Biochemist: The target is a response regulator from Rhodobacterales, possibly just one domain of it, with this sequence: MRQKILILEDSTLLAMLIEDTLEMAGYDDYILCKSEQAALAAITTEKPTFALLDFNLGDNLNSLRVAKALRDNAVPFFFLTGYSENLGIIPENLGEVRIVNKPFKTADLANLIKQQLSAPDASEDNG

The starting design is a 64-residue minibinder: SPSIEEIVEEVIEYLLSEKKVNPNFEKVKEEELEVFMELLRRRGVSEEEAERLREYVLEVVERN

Co-folded model of the target and the binder:
């Protein structure tokens, strides 16, 4: 299955690290979105098959609206979270959600992504 | 792939932008600098040179 991976991240540096991680995992088709609006548009226009969402988008915004849109389109995703983020606001109706803490080692994230995308019956699916 | 210079410029721009608006700036700075150091390591920058670049970034951000 060819993967098209949506990255929602407003930090250029973290986006670079995520791109390195995806290339290490063997995925070279990805779309960087730096805003909620860009990510919502890309879900419909680019039809990603997986996503990595920075949970905090700055200015007290989070990526929960994008996560809901991905779930509504049956697209699995991971949240990337910072040290002190309040994860209690993640709605239960998103189901089981994989959360990856920042900072992360690229090898570890690459392995998680490969496990998620290589195991179509994985119980860790967000949807 | 971005050059080391581009990585340095991007981290400075991002941190200065966050410094103006983010009440949790010190935490954002710590997290971004860890990403910065990992990016430098992946580009083959020695730990010594990476630490010098980190100190340069901090000095620019703190001064402005």
């Amino acid at each position: 299955m060819r993967q098209k991976i949506l990255i929602l991240e407003d930090s250029t540096l973290l986006a670079m690290l995520i791109e390195d991680t995806l290339e290490m995992a063997g995925y070279d088709d990805y779309i960087l979105c730096k805003s909620e609006q860009a990510a919502l548009a890309a879900i419909t226009t680019e039809k990603p098959t997986f996503a990595l969402l920075d949970f905090n988008l700055g200015d007290n915004l989070n990526s929960l609206r994008v996560a809901k849109a991905l779930r509504d389109n049956a697209v699995p995703f991971f949240f990337l979270t910072g040290y002190s983020e309040n994860l209690g606001i993640i709605p239960e109706n998103l189901g089981e959600v994989r959360i990856v803490n920042k900072p992360f080692k690229t090898a570890d994230l690459a392995n998680l992504i490969k496990q998620q995308l290589s195991a179509p019956d994985a119980s860790e699916d967000n949807g | 792939s971005p050059s080391i210079e581009e990585i340095v410029e991007e981290v400075i721009e991002y941190l200065l932008s966050e410094k103006k608006v983010n009440p949790n700036f010190e935490k954002v700075k710590e997290e971004e600098l860890e990403v910065f150091m990992e990016l430098l390591r992946r580009r083959g920058v020695s730990e010594e040179e990476a630490e010098r670049l980190r100190e340069y970034v901090l000095e620019v951000v703190e001064r402005n």

How does it sit on the target?

Structural biologist: The binder has three helices, but the predictions give it no reliable placement on the target. Every structure and binding effect we discuss is computed, not measured in a laboratory.

Biochemist: Take binder glutamate 10 to methionine in the first helix, with valine 28 to isoleucine and leucine 39 to methionine in the second. Do they strengthen its hold?

Structural biologist: None of the original residues has a contact we can trust. And no, predicted binding gets weaker. The placement stays uncertain, so I can't single out a cause.

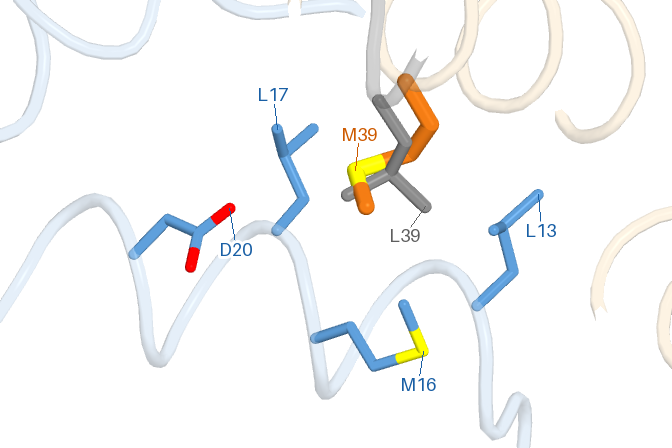
Leucine 39 to methionine near target Leu13, Met16, Leu17 and Asp20, with the old side chain gray, the new one orange and target residues blue. In every panel, a dashed line is a polar contact in that particular model; the text counts only contacts that most of the models share.

Biochemist: Hypothetically, would valine 28 to isoleucine alone make the starting design worse or better?

Structural biologist: Worse, by prediction. The side chain gains a carbon, but neither version has a dependable pose, so contacts offer no explanation.

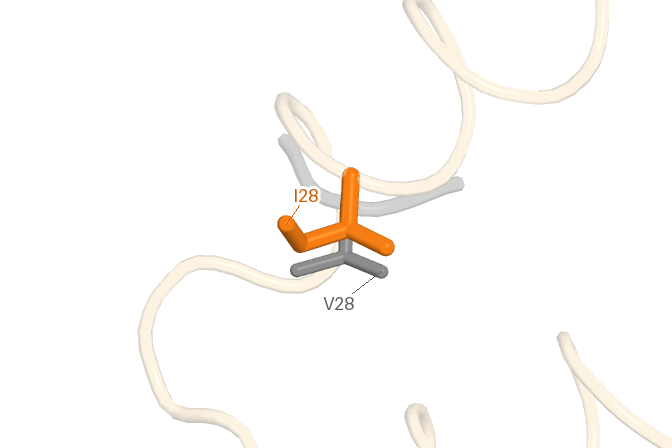
Valine 28 to isoleucine, with no target residue close enough to draw.

Biochemist: How does alanine 50 to valine, in the binder's third helix, change affinity?

Structural biologist: Ala50 has no known partner, and the mutation probably leaves predicted affinity unchanged. The binder still finds no definite site, and we keep the starting design.

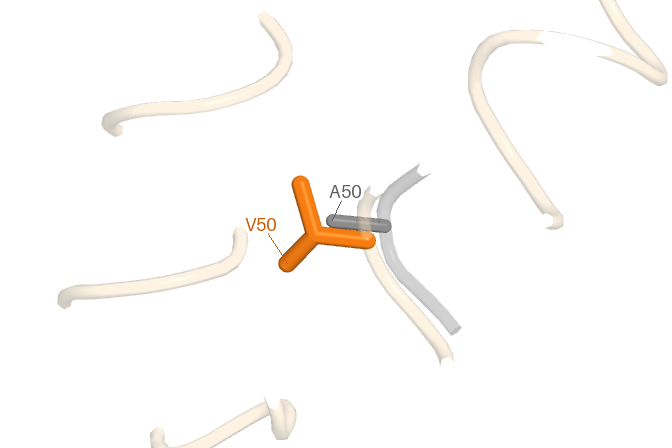
Alanine 50 to valine, with no target residue within drawing range.

Biochemist: Say whether binding rises with valine 11 to glutamate and tyrosine 14 to leucine in the first helix, plus lysine 27 to isoleucine in the second.

Structural biologist: Again there are no established contacts to start from. It doesn't rise; the computed binding falls. Swapping a hydrophobic residue for a charge, or losing an aromatic ring, could hurt, but the pose remains too uncertain to tell.

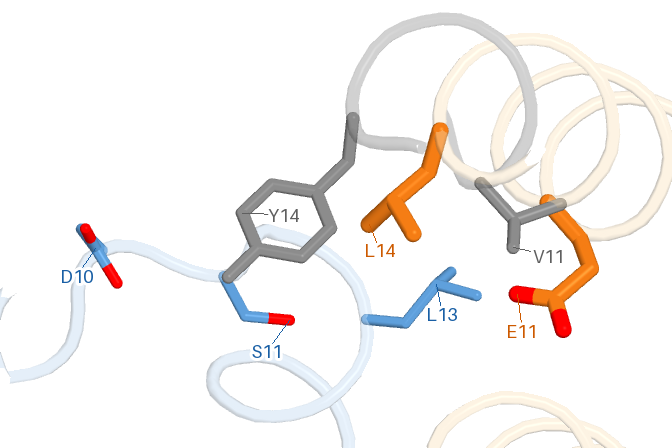
Tyrosine 14 to leucine and valine 11 to glutamate near target Asp10, Ser11 and Leu13.

Biochemist: Does leucine 39 to methionine by itself strengthen the starting design's hold?

Structural biologist: No, binding is predicted to weaken. Neither Leu39 nor the more flexible methionine has a reliable partner, so the reason is unclear.

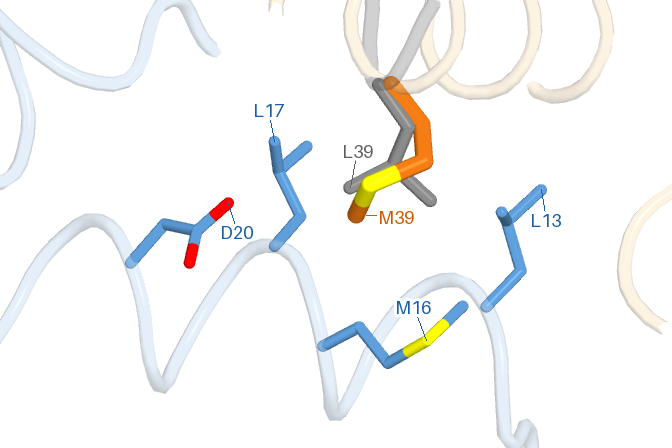
Leucine 39 to methionine beside target Leu13, Met16, Leu17 and Asp20.

Biochemist: Suppose we combine proline 2 to tyrosine, in the binder's opening loop, with glutamate 31 to isoleucine and leucine 39 to methionine in the second helix. Worse or better than the unplaced start?

Structural biologist: Better in the predictions, and a defined pose appears. Binder Tyr2 lies against target Thr12 and Met16, Ile31 meets target Gly82 and Lys102, and Met39 rests on target Met16 and Leu17. The mutations plausibly supply nonpolar surface to cover a hydrophobic patch. Met39 did not help alone, and I can't divide the credit. All three stay, making this the working design.

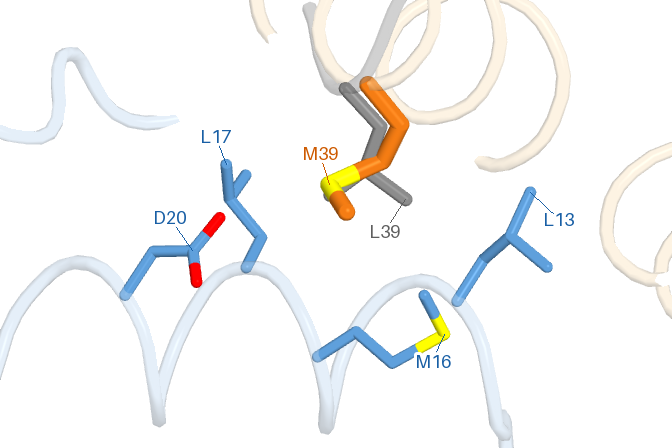
Leucine 39 to methionine, shown with target Leu13, Met16, Leu17 and Asp20.

Biochemist: How does affinity respond to glutamate 10 to histidine, valine 35 to tryptophan and glutamate 38 to tryptophan together?

Structural biologist: Binder Glu10 touches and hydrogen-bonds to target Thr12. In the second helix, Val35 nestles against target Leu13, Leu14 and Leu17, while Glu38 only grazes Leu17. The mutations probably lower affinity a great deal, and the model loses its defined pose. Tryptophan may be too bulky where valine fits, though any of the three could contribute.

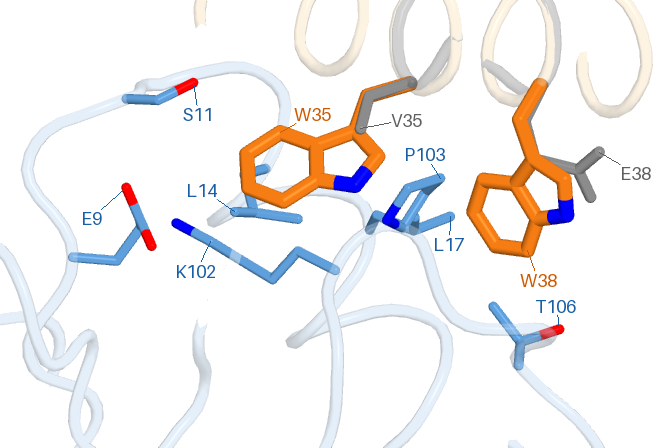
Valine 35 to tryptophan and glutamate 38 to tryptophan, laid onto the earlier pose near target Leu14, Leu17, Lys102, Pro103 and Thr106.

Biochemist: Say whether glutamate 10 to methionine alone, replacing that partner of target Thr12, raises binding.

Structural biologist: It doesn't; it lowers predicted binding. Met10 still touches Thr12 but loses the hydrogen bond. Binder Met39 gains contact with target Leu13 while binder Ile7 loses it. In this pose, the hydrogen bond seems worth more than a greasier side chain, so the working design keeps Glu10.

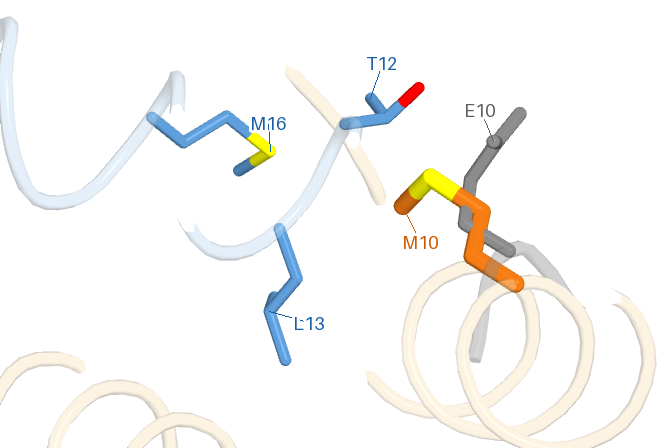
Glutamate 10 to methionine near target Thr12, Leu13 and Met16.

Biochemist: Binder Glu32, in the second helix, hydrogen-bonds to target Ser11. Does glutamate 32 to methionine strengthen the hold?

Structural biologist: Yes, it strengthens modelled binding, and we carry it forward. Met32 settles against target Leu13 and Pro103, nonpolar neighbours that likely suit it better than a charge. The pose also shifts. Binder Glu10 loses its hydrogen bond to Thr12 and now touches target Leu13 and Met16. Binder Tyr14 leaves Ser11 and gains Leu13, while Ile7 loses Leu13.

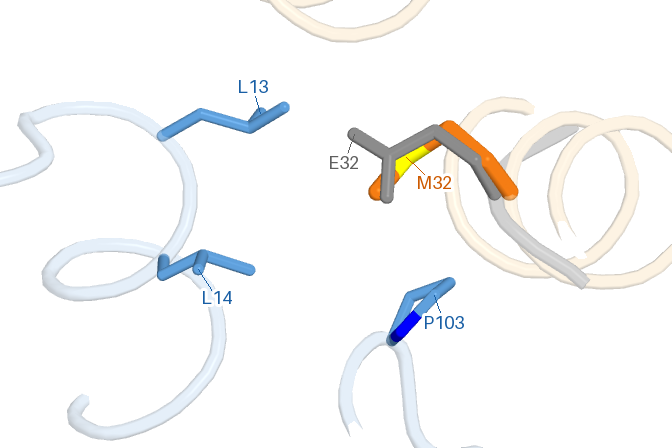
Glutamate 32 to methionine near target Leu13, Leu14 and Pro103, with the old binder laid onto the new pose.

Biochemist: Further along that helix, binder Arg43 forms a salt bridge with target Asp20. Would arginine 43 to phenylalanine be worse or better?

Structural biologist: Much worse, according to the predictions. Phe43 makes no lasting contact with the target. An uncharged ring cannot pair with aspartate, so the lost salt bridge is the likely cause.

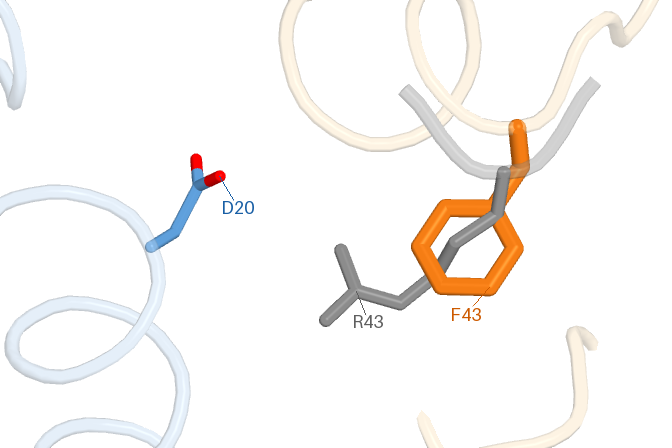
Arginine 43 to phenylalanine beside target Asp20.

Biochemist: Binder Tyr14 lies against target Leu13 and Leu14. How does tyrosine 14 to histidine change affinity?

Structural biologist: It probably lowers it sharply in the model. His14 keeps Leu13 but loses Leu14. Binder Glu10 also parts from target Met16, and binder Lys27 from target Tyr83. A smaller, more polar ring is presumably a poor cover for those leucines.

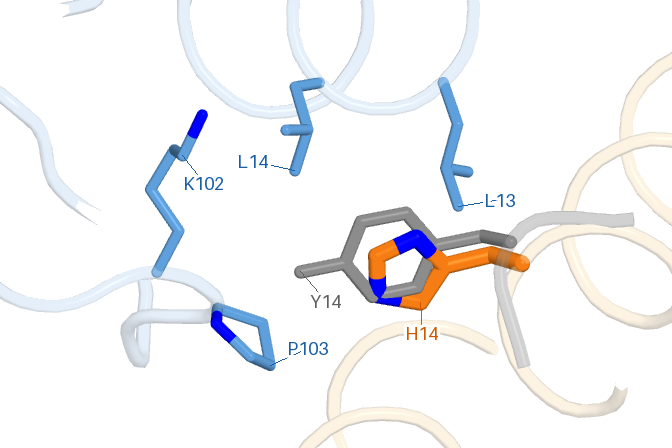
Tyrosine 14 to histidine near target Leu13, Leu14, Lys102 and Pro103.

Biochemist: Say whether lysine 20 to arginine, valine 35 to proline and leucine 58 to glutamate together raise binding.

Structural biologist: Binder Val35 touches target Leu17, whereas Lys20 in the first helix and Leu58 in the third have no regular partner. They don't raise it; predicted binding drops steeply. Pro35 still touches Leu17 and the other two remain unengaged, so contacts don't explain it. Proline may disrupt the helix, or Glu58 may unsettle the binder's fold.

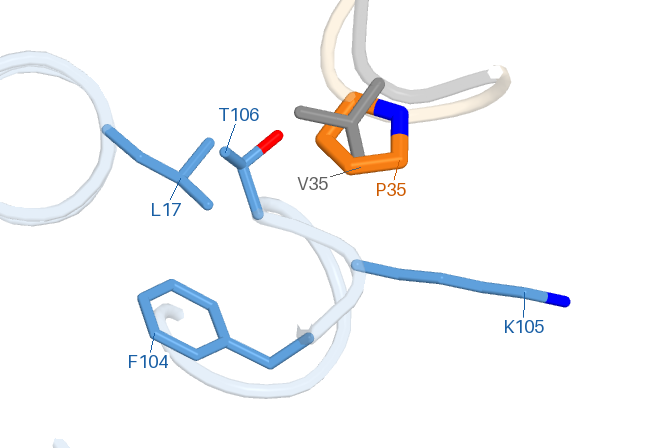
Valine 35 to proline near target Leu17, Phe104, Lys105 and Thr106.

Biochemist: Back to the ring on target Leu13 and Leu14. Does tyrosine 14 to phenylalanine strengthen the hold?

Structural biologist: No, computed binding stays roughly where it was. Phe14 keeps Leu13 and trades Leu14 for target Pro103. Alongside histidine, this suggests that a large hydrophobic ring matters and the hydroxyl is dispensable. The working design retains tyrosine.

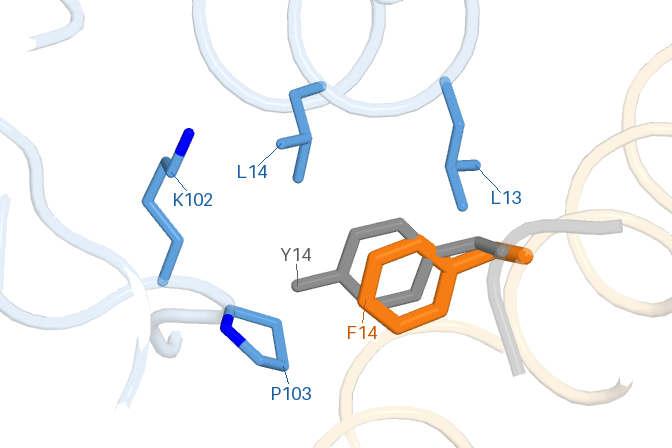
Tyrosine 14 to phenylalanine near target Leu13, Leu14, Lys102 and Pro103.

Biochemist: Binder Met39 now rests on target Leu13 and Met16. Hypothetically, is methionine 39 to asparagine worse or better?

Structural biologist: Predicted to be far worse. Asn39 has no consistent target contact, and binder Glu10 loses target Met16, although binder Glu34 picks up target Lys105. A short polar side chain probably leaves the hydrophobic patch poorly covered.

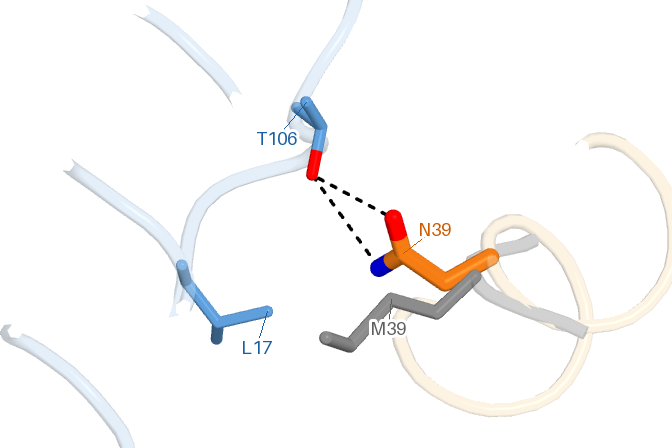
Methionine 39 to asparagine near target Leu17 and Thr106, with the old binder laid onto the new pose.

Biochemist: In the present working design, Glu10 touches target Thr12, Leu13 and Met16. How does glutamate 10 to methionine change affinity here?

Structural biologist: It probably raises predicted affinity, and we keep it. Met10 lies against Thr12 and Leu13, and binder Ile31 gains target Phe104. Earlier, this mutation cost a hydrogen bond, but that bond disappeared when Met32 shifted the pose. Now it likely just removes a charge from nonpolar surroundings.

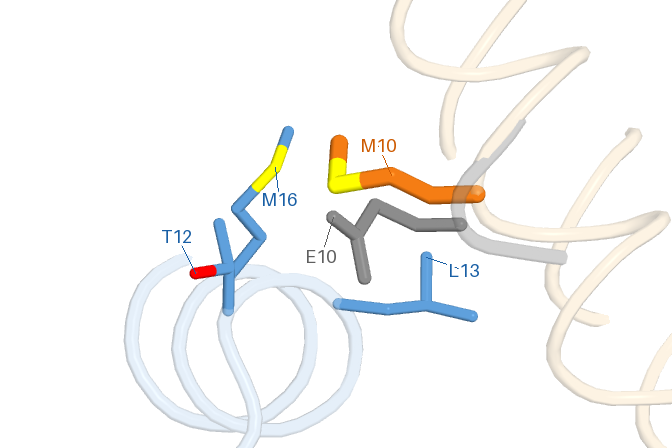
Glutamate 10 to methionine alongside target Thr12, Leu13 and Met16.

Biochemist: Binder Arg42, in the second helix, leans on target Asp20 and forms a salt bridge with it. Say whether arginine 42 to lysine raises binding.

Structural biologist: It doesn't; predicted binding is flat. Lys42 still touches Asp20 but forms its salt bridge with target Glu23. Either positive side chain seems able to find an acidic partner. Arginine stays.

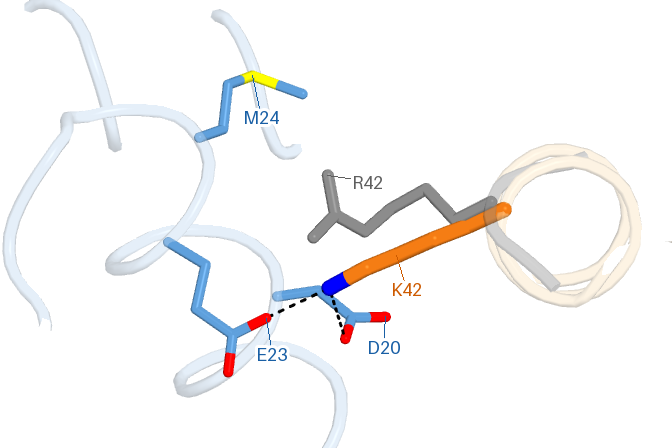
Arginine 42 to lysine near target Asp20, Glu23 and Met24.

Biochemist: Which design comes out best overall?

Structural biologist: The one carrying proline 2 to tyrosine, glutamate 10 to methionine, glutamate 31 to isoleucine, glutamate 32 to methionine and leucine 39 to methionine. It is predicted to bind far better than the start, with a confidently modelled interface. Its sequence is: SYSIEEIVEMVIEYLLSEKKVNPNFEKVKEIMLEVFMEMLRRRGVSEEEAERLREYVLEVVERN

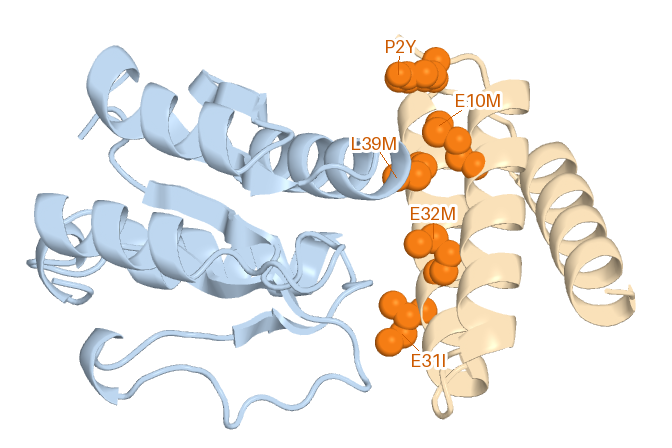
The whole final complex, with the target pale blue, the binder pale orange and side chains that differ from the start as orange spheres.

Biochemist: So what does this target want from a binder?

Structural biologist: The predictions favor hydrophobic cover for the target helix bearing Thr12, Leu13, Met16 and Leu17. That means methionines at binder positions 32 and 39, tyrosine or phenylalanine at 14, and methionine at 10 once no hydrogen bond is at stake. Binder Tyr2, Ile7, Val11 and Val35 extend that cover, while Lys27, Val28 and Ile31 meet the target loops around Tyr83 and Pro103, though their individual worth in this pose is untested.

Beside this patch, the predictions favor charge pairing: arginine at binder position 43 for target Asp20, and arginine or lysine at 42. Binder Glu34 also pairs with target Lys105, and Glu38 hydrogen-bonds to target Thr106.

They argue against smaller polar residues at 14 and 39, and against replacing the charge at 43 with a hydrophobic ring. Tryptophans at 35 and 38 and proline at 35 are suspect too, though seen only alongside other mutations.